The target was a CsbD family protein from Kribbella flavida, possibly a single domain of it. The site lay on its helices, a surface rich in glutamate, lysine and arginine with a few hydrophobic side chains among them.

Target sequence: MGSWGDRRKERKLIEAIEEAGSQKQKWEGAQKAAREAHGLPGRMTAIKGAADGINRAGRAEKAATKKLEKFYRKQAEKDR

The starting binder was an antibody Fv: VH: QVQLKESGPGLVQPSQTLSLTCTVSGFSLKVYGINWVRQATGRGLEWMGGVSSRGRTSYNSALKSRLTITRDTSKSQVFLKMHSLQSEDTATYYCARSEHHYFSRDNYMDAWGQGTTVTVSS VL: DIQMTQSPASLSASLGETVTIECRASEDISNYLAWYQQKPGKSPQLLIYNADNLATGVPSRFSGSGSGTQYSLKINSLQSEDVASYFCQHTYSYPLTFGGGTKLELK

Backbone model:
Amino acid sequence: MGSWGDRRKERKLIEAIEEAGSQKQKWEGAQKAAREAHGLPGRMTAIKGAADGINRAGRAEKAATKKLEKFYRKQAEKDR
Amino acid sequence: QVQLKESGPGLVQPSQTLSLTCTVSGFSLKVYGINWVRQATGRGLEWMGGVSSRGRTSYNSALKSRLTITRDTSKSQVFLKMHSLQSEDTATYYCARSEHHYFSRDNYMDAWGQGTTVTVSS
Amino acid sequence: DIQMTQSPASLSASLGETVTIECRASEDISNYLAWYQQKPGKSPQLLIYNADNLATGVPSRFSGSGSGTQYSLKINSLQSEDVASYFCQHTYSYPLTFGGGTKLELK
């Protein structure tokens, strides 16, 4: 049923989701800190850069989630 | 066809334990998390707690002492148990799916069950 | 815990009007805010996630905006099927909390 390769593939997809979520959280913290840094040079650039990071991490998370969903759908088809 | 359905008793006596089941289809509990949300008649929504796709639970602090959420992924079921019921626990109880499962950030509920009404008689 | 304050609690408006519902968080929630619509007798339905993204199938007359602690839901050209209660909810941290709701009625 679950081959070594299948279990490794599942683990990598889960790790990708976790990593993307962790990166999104880091960018959220950076954005909050930048918003609070009133008067410092580069503040608006930092806010925009963090927003871009949040969006990139969010897309990566969604993509990995869809791959994991497909992985389990294929497993269910094999059990039929 | 993503579907969620709550089931359990409609009437419960005070001090008893409420047991509800959320049965899901069209998606895997290993990919999506489930939240429990309740709504007293004519009132707002209260998040009770949830379970992530990895099995981690989180609870509303006001309910944590008497609430347990568990699941059986092989049966596509999530369970809610809440003891020491009182009249203010009378509500419609919903289970709802979230797409993301490790962090709260994406725990918005994109599919909801129809709800089951629980009355705690005095 | 992050508290969500929603205003107004109730709202009456005419067909074709534009309405705005406000939601304020007790701390910066970094756009992790969802809006739900609950029609009478029905379950809630997701309208908007991450502050300004329309959920699948939601009409474009709905829009979300805001940042930091202040967020808004806007309904352009109100239709009769928009009679419902509306709730905001943050997803920034546990526990998740909802606003108190806004009941929208037709005049």

Residues marked HC or LC belong to the binder's heavy or light chain, numbered sequentially along each, and unmarked residues belong to the target. All structures and binding outcomes here were computed, not measured. Each candidate was built on the best design so far, called the template, and compared with it.

The first candidate carried LC Y92D, in CDR-L3, where the tyrosine only grazed K32. The edit was predicted to reduce affinity. No reliable pose emerged, but an aspartate here may have been repelled by nearby E28 more than it was attracted to K32.

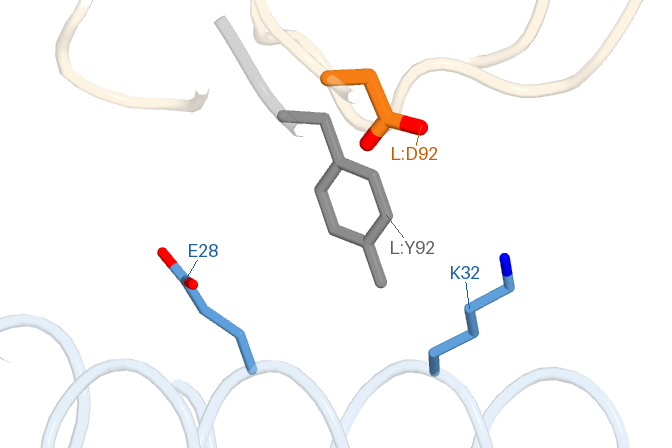
LC Y92D near E28 and K32, with the old side chain in gray, the new one in orange and target residues in blue. Throughout, dashed lines are the polar contacts of just the one model drawn; a bond that most other predictions lack is treated as absent in the text.

Next, consider HC Y102M + LC Y32H. The CDR-H3 tyrosine had rested on E18, while the CDR-L1 tyrosine lay against K24 and E28 and hydrogen-bonded to E28. The pair left predicted binding about the same, and the template stayed. Methionine still met E18 and histidine kept the E28 bond, which perhaps offset the loss of several other contacts, including LC D28's salt bridge to R35.

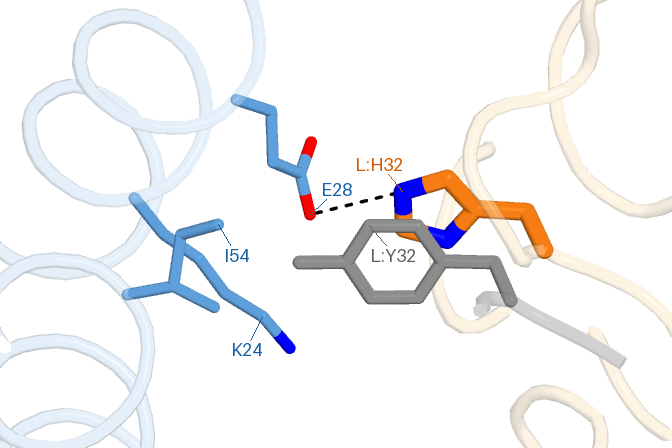
LC Y32H beside K24, E28 and I54.

HC Y32R replaced a CDR-H1 tyrosine that leaned on E69 and hydrogen-bonded to it. With the arginine in place, the binder appeared to underperform the template. Its pose was uncertain, though the result suggested that a complementary charge could not stand in for the ring.

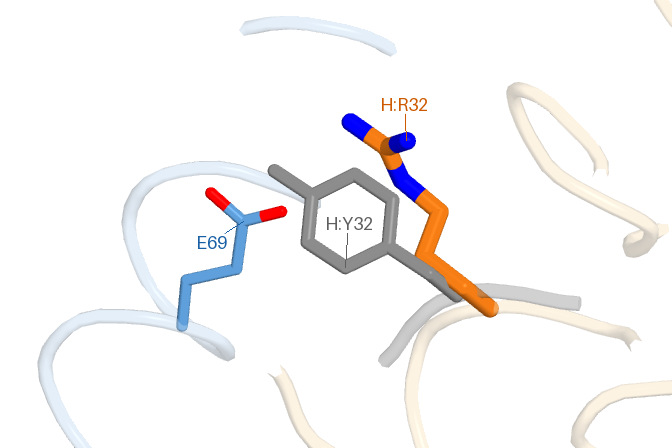
HC Y32R next to E69.

HC Y102R + HC R105F altered two CDR-H3 residues, the tyrosine on E18 and an arginine that lay along E28 in a salt bridge. This was likely a large setback. The complex could not be modelled with confidence. Phenylalanine cannot form that salt bridge, a plausible cost, although either edit could have been responsible.

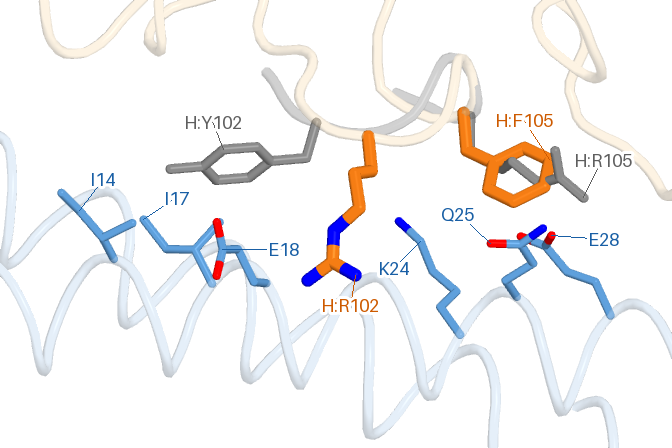
HC Y102R + HC R105F laid onto the template's pose, near I14, I17, E18, K24 and E28.

HC D106Y removed a CDR-H3 aspartate that paired with K24 but also sat close to the like-charged E61. Once tyrosine was in the sequence, expected affinity was far lower. There was no dependable pose to inspect. Losing the K24 pairing, or crowding the helix with a ring, probably outweighed any relief from E61.

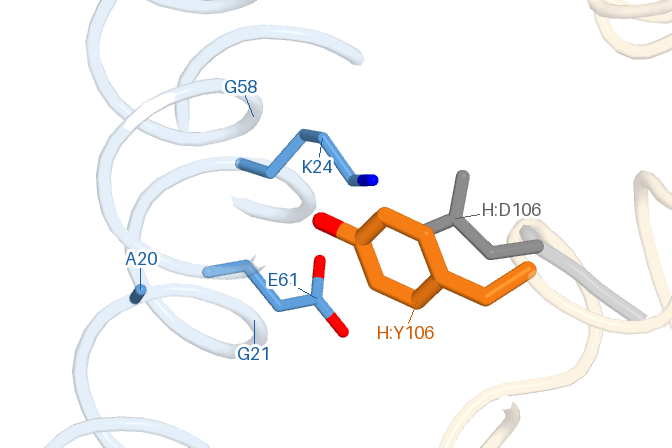
HC D106Y laid onto the template's pose, near G21, K24, G58 and E61.

In CDR-H2, HC R54K changed an arginine that rested against I14. The prediction classed it as affinity-reducing, and the binder's placement was uncertain. Since the charge was preserved, arginine's longer reach or flat guanidinium group may have been what mattered.

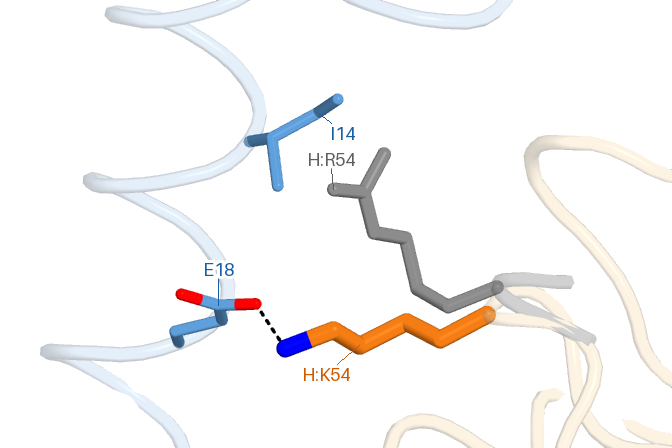
HC R54K beside I14 and E18.

Now take LC S30I, at a CDR-L1 serine that only brushed R35. It helped predicted binding, and this candidate became the template. Isoleucine settled against K32, and LC Y92 gained a hydrogen bond to the same lysine. Lysine has a long hydrocarbon stem beneath its charge, which an isoleucine can plausibly cover better than a serine can.

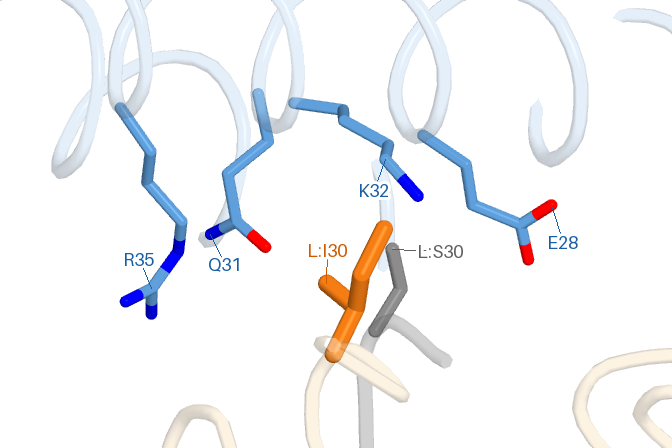
LC S30I among E28, Q31, K32 and R35.

LC Y92W replaced the tyrosine that now hydrogen-bonded to K32. With tryptophan there, the binder was predicted to outbind the template, and the edit was carried forward alongside LC S30I. The larger ring lay across both E28 and K32. That extra buried surface seemed to be worth more than the tyrosine's bond and another that was lost between HC Y108 and K62.

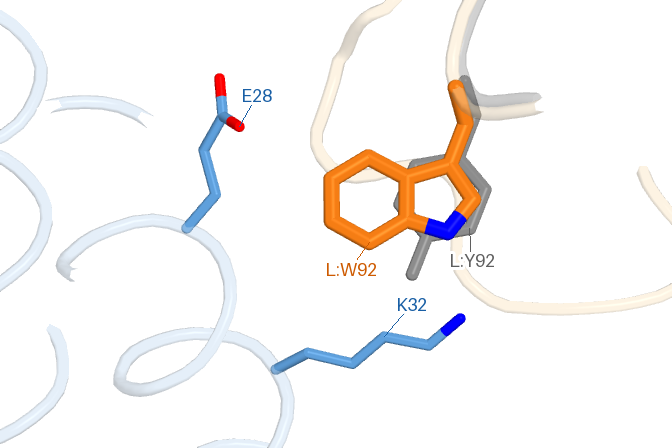
LC Y92W with E28 and K32.

HC K30P + HC F103M changed a CDR-H1 lysine lying on Y72 and a CDR-H3 phenylalanine lying on G21. The combination was likely a major step backward. Proline still touched Y72 and methionine met G21 and Q25, so the contacts did not explain the result. Proline might have strained its loop, but it was never tested alone.

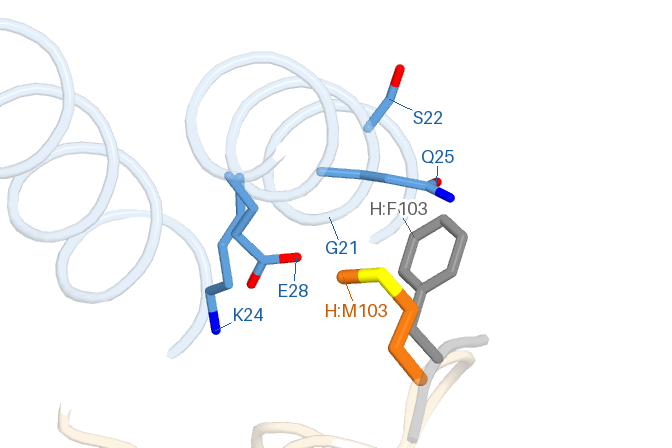
HC F103M near G21, S22, K24 and Q25.

HC D106E lengthened the aspartate that bridged to K24 and sat near E61. With glutamate in the sequence, expected affinity was essentially unchanged, so the template was retained. The longer acid reached both K24 and K62, while HC E99 lost its packing against T65. Set beside HC D106Y, this suggested that the position needed an acid and tolerated either length.

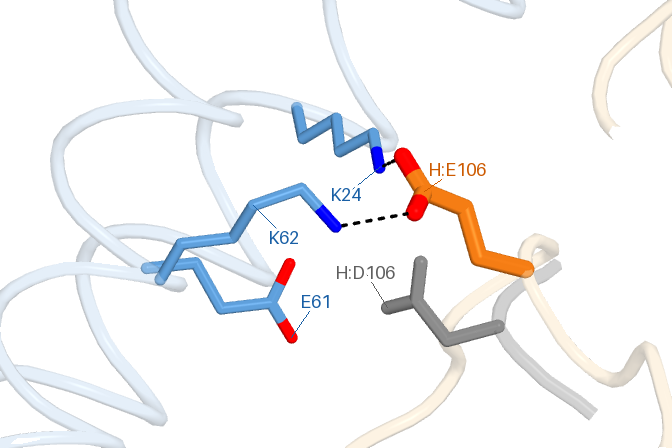
HC D106E among K24, E61 and K62.

LC W92D exchanged the tryptophan spanning E28 and K32 for aspartate. It was predicted to reduce affinity sharply. The aspartate made no lasting contact, and its neighbors let go too: LC E27 and LC D28 lost their bonds to K32, and LC I30 left Q31. Tryptophan had now ranked above tyrosine and aspartate below both, consistent with a position that rewarded a broad ring.

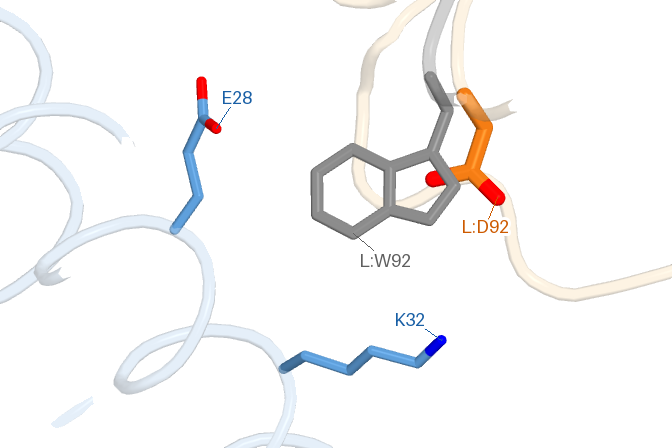
LC W92D near E28 and K32.

Turn next to HC Y32D, where the tyrosine touched E69 only lightly in the current template. The edit hurt predicted binding badly and left no trustworthy pose. Repulsion from E69 may have contributed, but arginine had also fared poorly here, so loss of the ring, perhaps as a support for the loop, better explained both results.

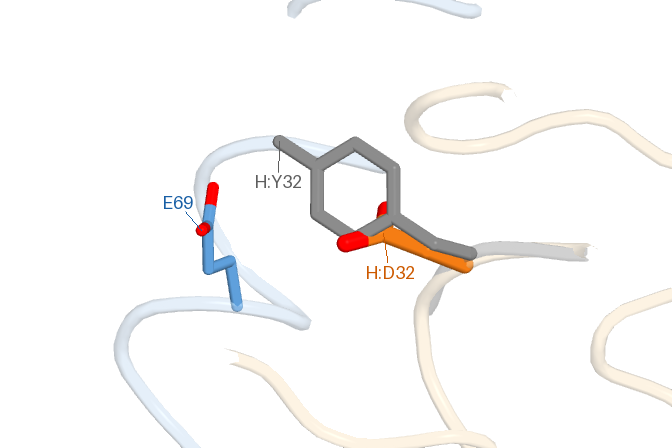
HC Y32D laid onto the template's pose, next to E69.

HC K30E reversed the charge of the lysine lying on Y72. With it in place, the modelled binder fell far short of the template. No pose was convincing. Glutamate offers a shorter stem to an aromatic ring and might have been repelled by nearby E10.

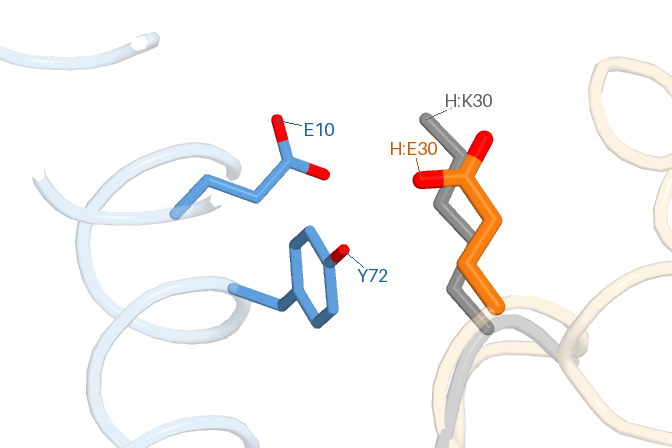
HC K30E laid onto the template's pose, near E10 and Y72.

HC R105D + LC Y32K changed two partners of E28, the salt-bridging arginine and the hydrogen-bonding tyrosine. This was likely a setback. The lysine took over the salt bridge but came close to the like-charged K24, the aspartate merely skimmed K24 and Q25, and HC D106 ended up near E28. Moving the positive charge to the other chain apparently brought repulsions with it.

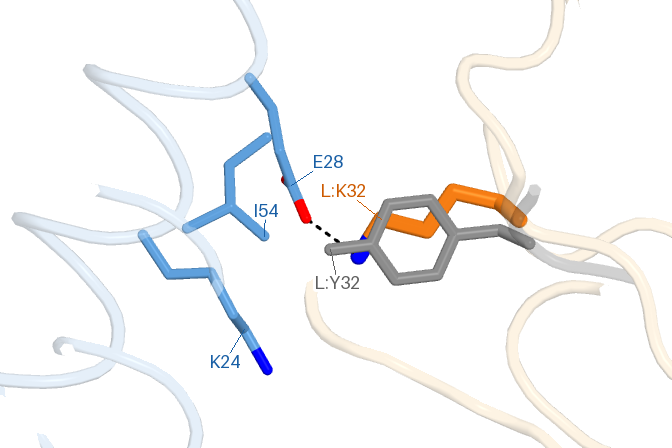
LC Y32K beside K24, E28 and I54.

HC R105Y + LC Y32F replaced the same arginine and tyrosine at E28. Once both edits were in, expected affinity was much lower. The binding mode was unresolved, but the pair removed both the charge and the LC hydroxyl that had engaged E28. Every candidate lacking HC R105 had lost ground, though each carried a second edit.

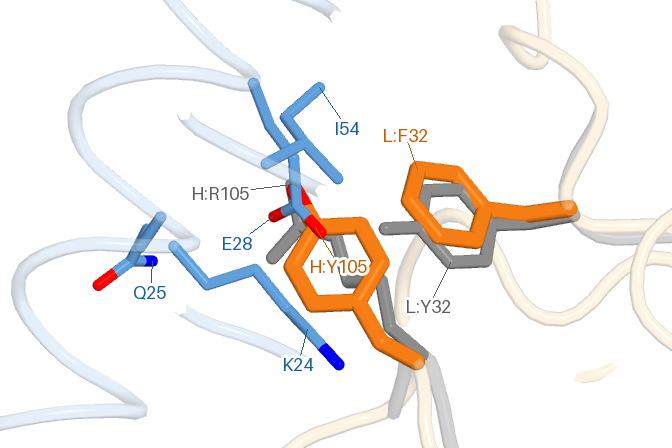
LC Y32F + HC R105Y laid onto the template's pose, near K24, Q25, E28 and I54.

HC S28F + HC F103N changed a CDR-H1 serine at the fringe of Y72 and the CDR-H3 phenylalanine on G21. The pair was predicted to enhance affinity and became the template. The new phenylalanine nestled against Y72, R73 and A76, while the asparagine held no consistent contact. The added packing was an appealing explanation, but neither edit was tested separately.

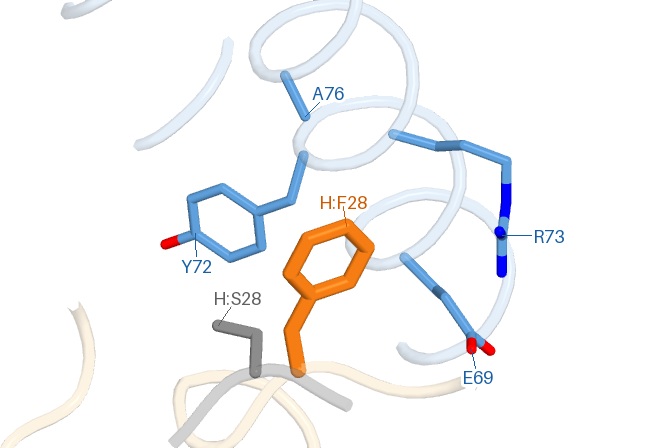
HC S28F near E69, Y72, R73 and A76.

The best design overall therefore combined LC S30I + LC Y92W + HC S28F + HC F103N. It was predicted to bind far better than the starting antibody, with a confidently modelled interface.

Final sequence: VH: QVQLKESGPGLVQPSQTLSLTCTVSGFFLKVYGINWVRQATGRGLEWMGGVSSRGRTSYNSALKSRLTITRDTSKSQVFLKMHSLQSEDTATYYCARSEHHYNSRDNYMDAWGQGTTVTVSS VL: DIQMTQSPASLSASLGETVTIECRASEDIINYLAWYQQKPGKSPQLLIYNADNLATGVPSRFSGSGSGTQYSLKINSLQSEDVASYFCQHTWSYPLTFGGGTKLELK

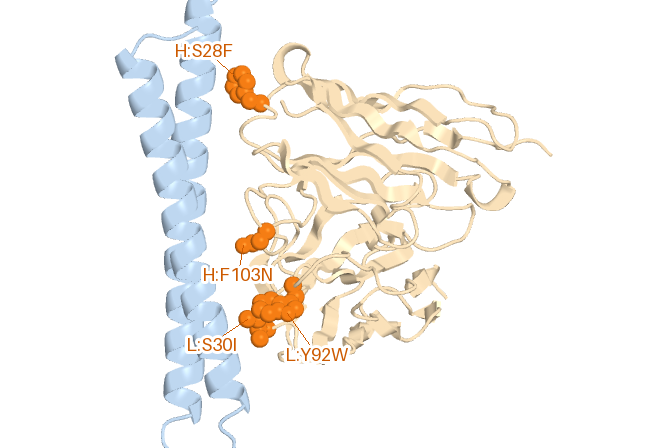
The whole final complex, with the target in pale blue, the binder in pale orange and the side chains that differ from the start as orange spheres.

For this target, the predictions favored a charged center flanked by hydrophobic packing. In the center, they favored an acid at HC 106 for K24 and, on the evidence of paired edits, arginine at HC 105 and a hydrogen-bonding ring at LC 32 for E28. HC E99, HC H101 and HC Y108 engaged the stretch from E61 to T65, and HC V31 met L68, E69 and Y72, but these were never varied.

On one flank, the predictions favored isoleucine at LC 30 and tryptophan at LC 92, covering the stems of E28 and K32. On the other, they favored tyrosine at HC 32 by E69, lysine at HC 30 on Y72 and, less certainly, phenylalanine at HC 28. Arginine was preferred to lysine at HC 54, against I14, while the ring at HC 103 seemed dispensable.

The changes to avoid were aspartate at LC 92, glutamate at HC 30, either charge at HC 32, tyrosine at HC 106 and probably any loss of HC R105. Even on so charged a surface, the computed gains came with larger nonpolar side chains at lightly engaged positions, with the central salt bridges left intact.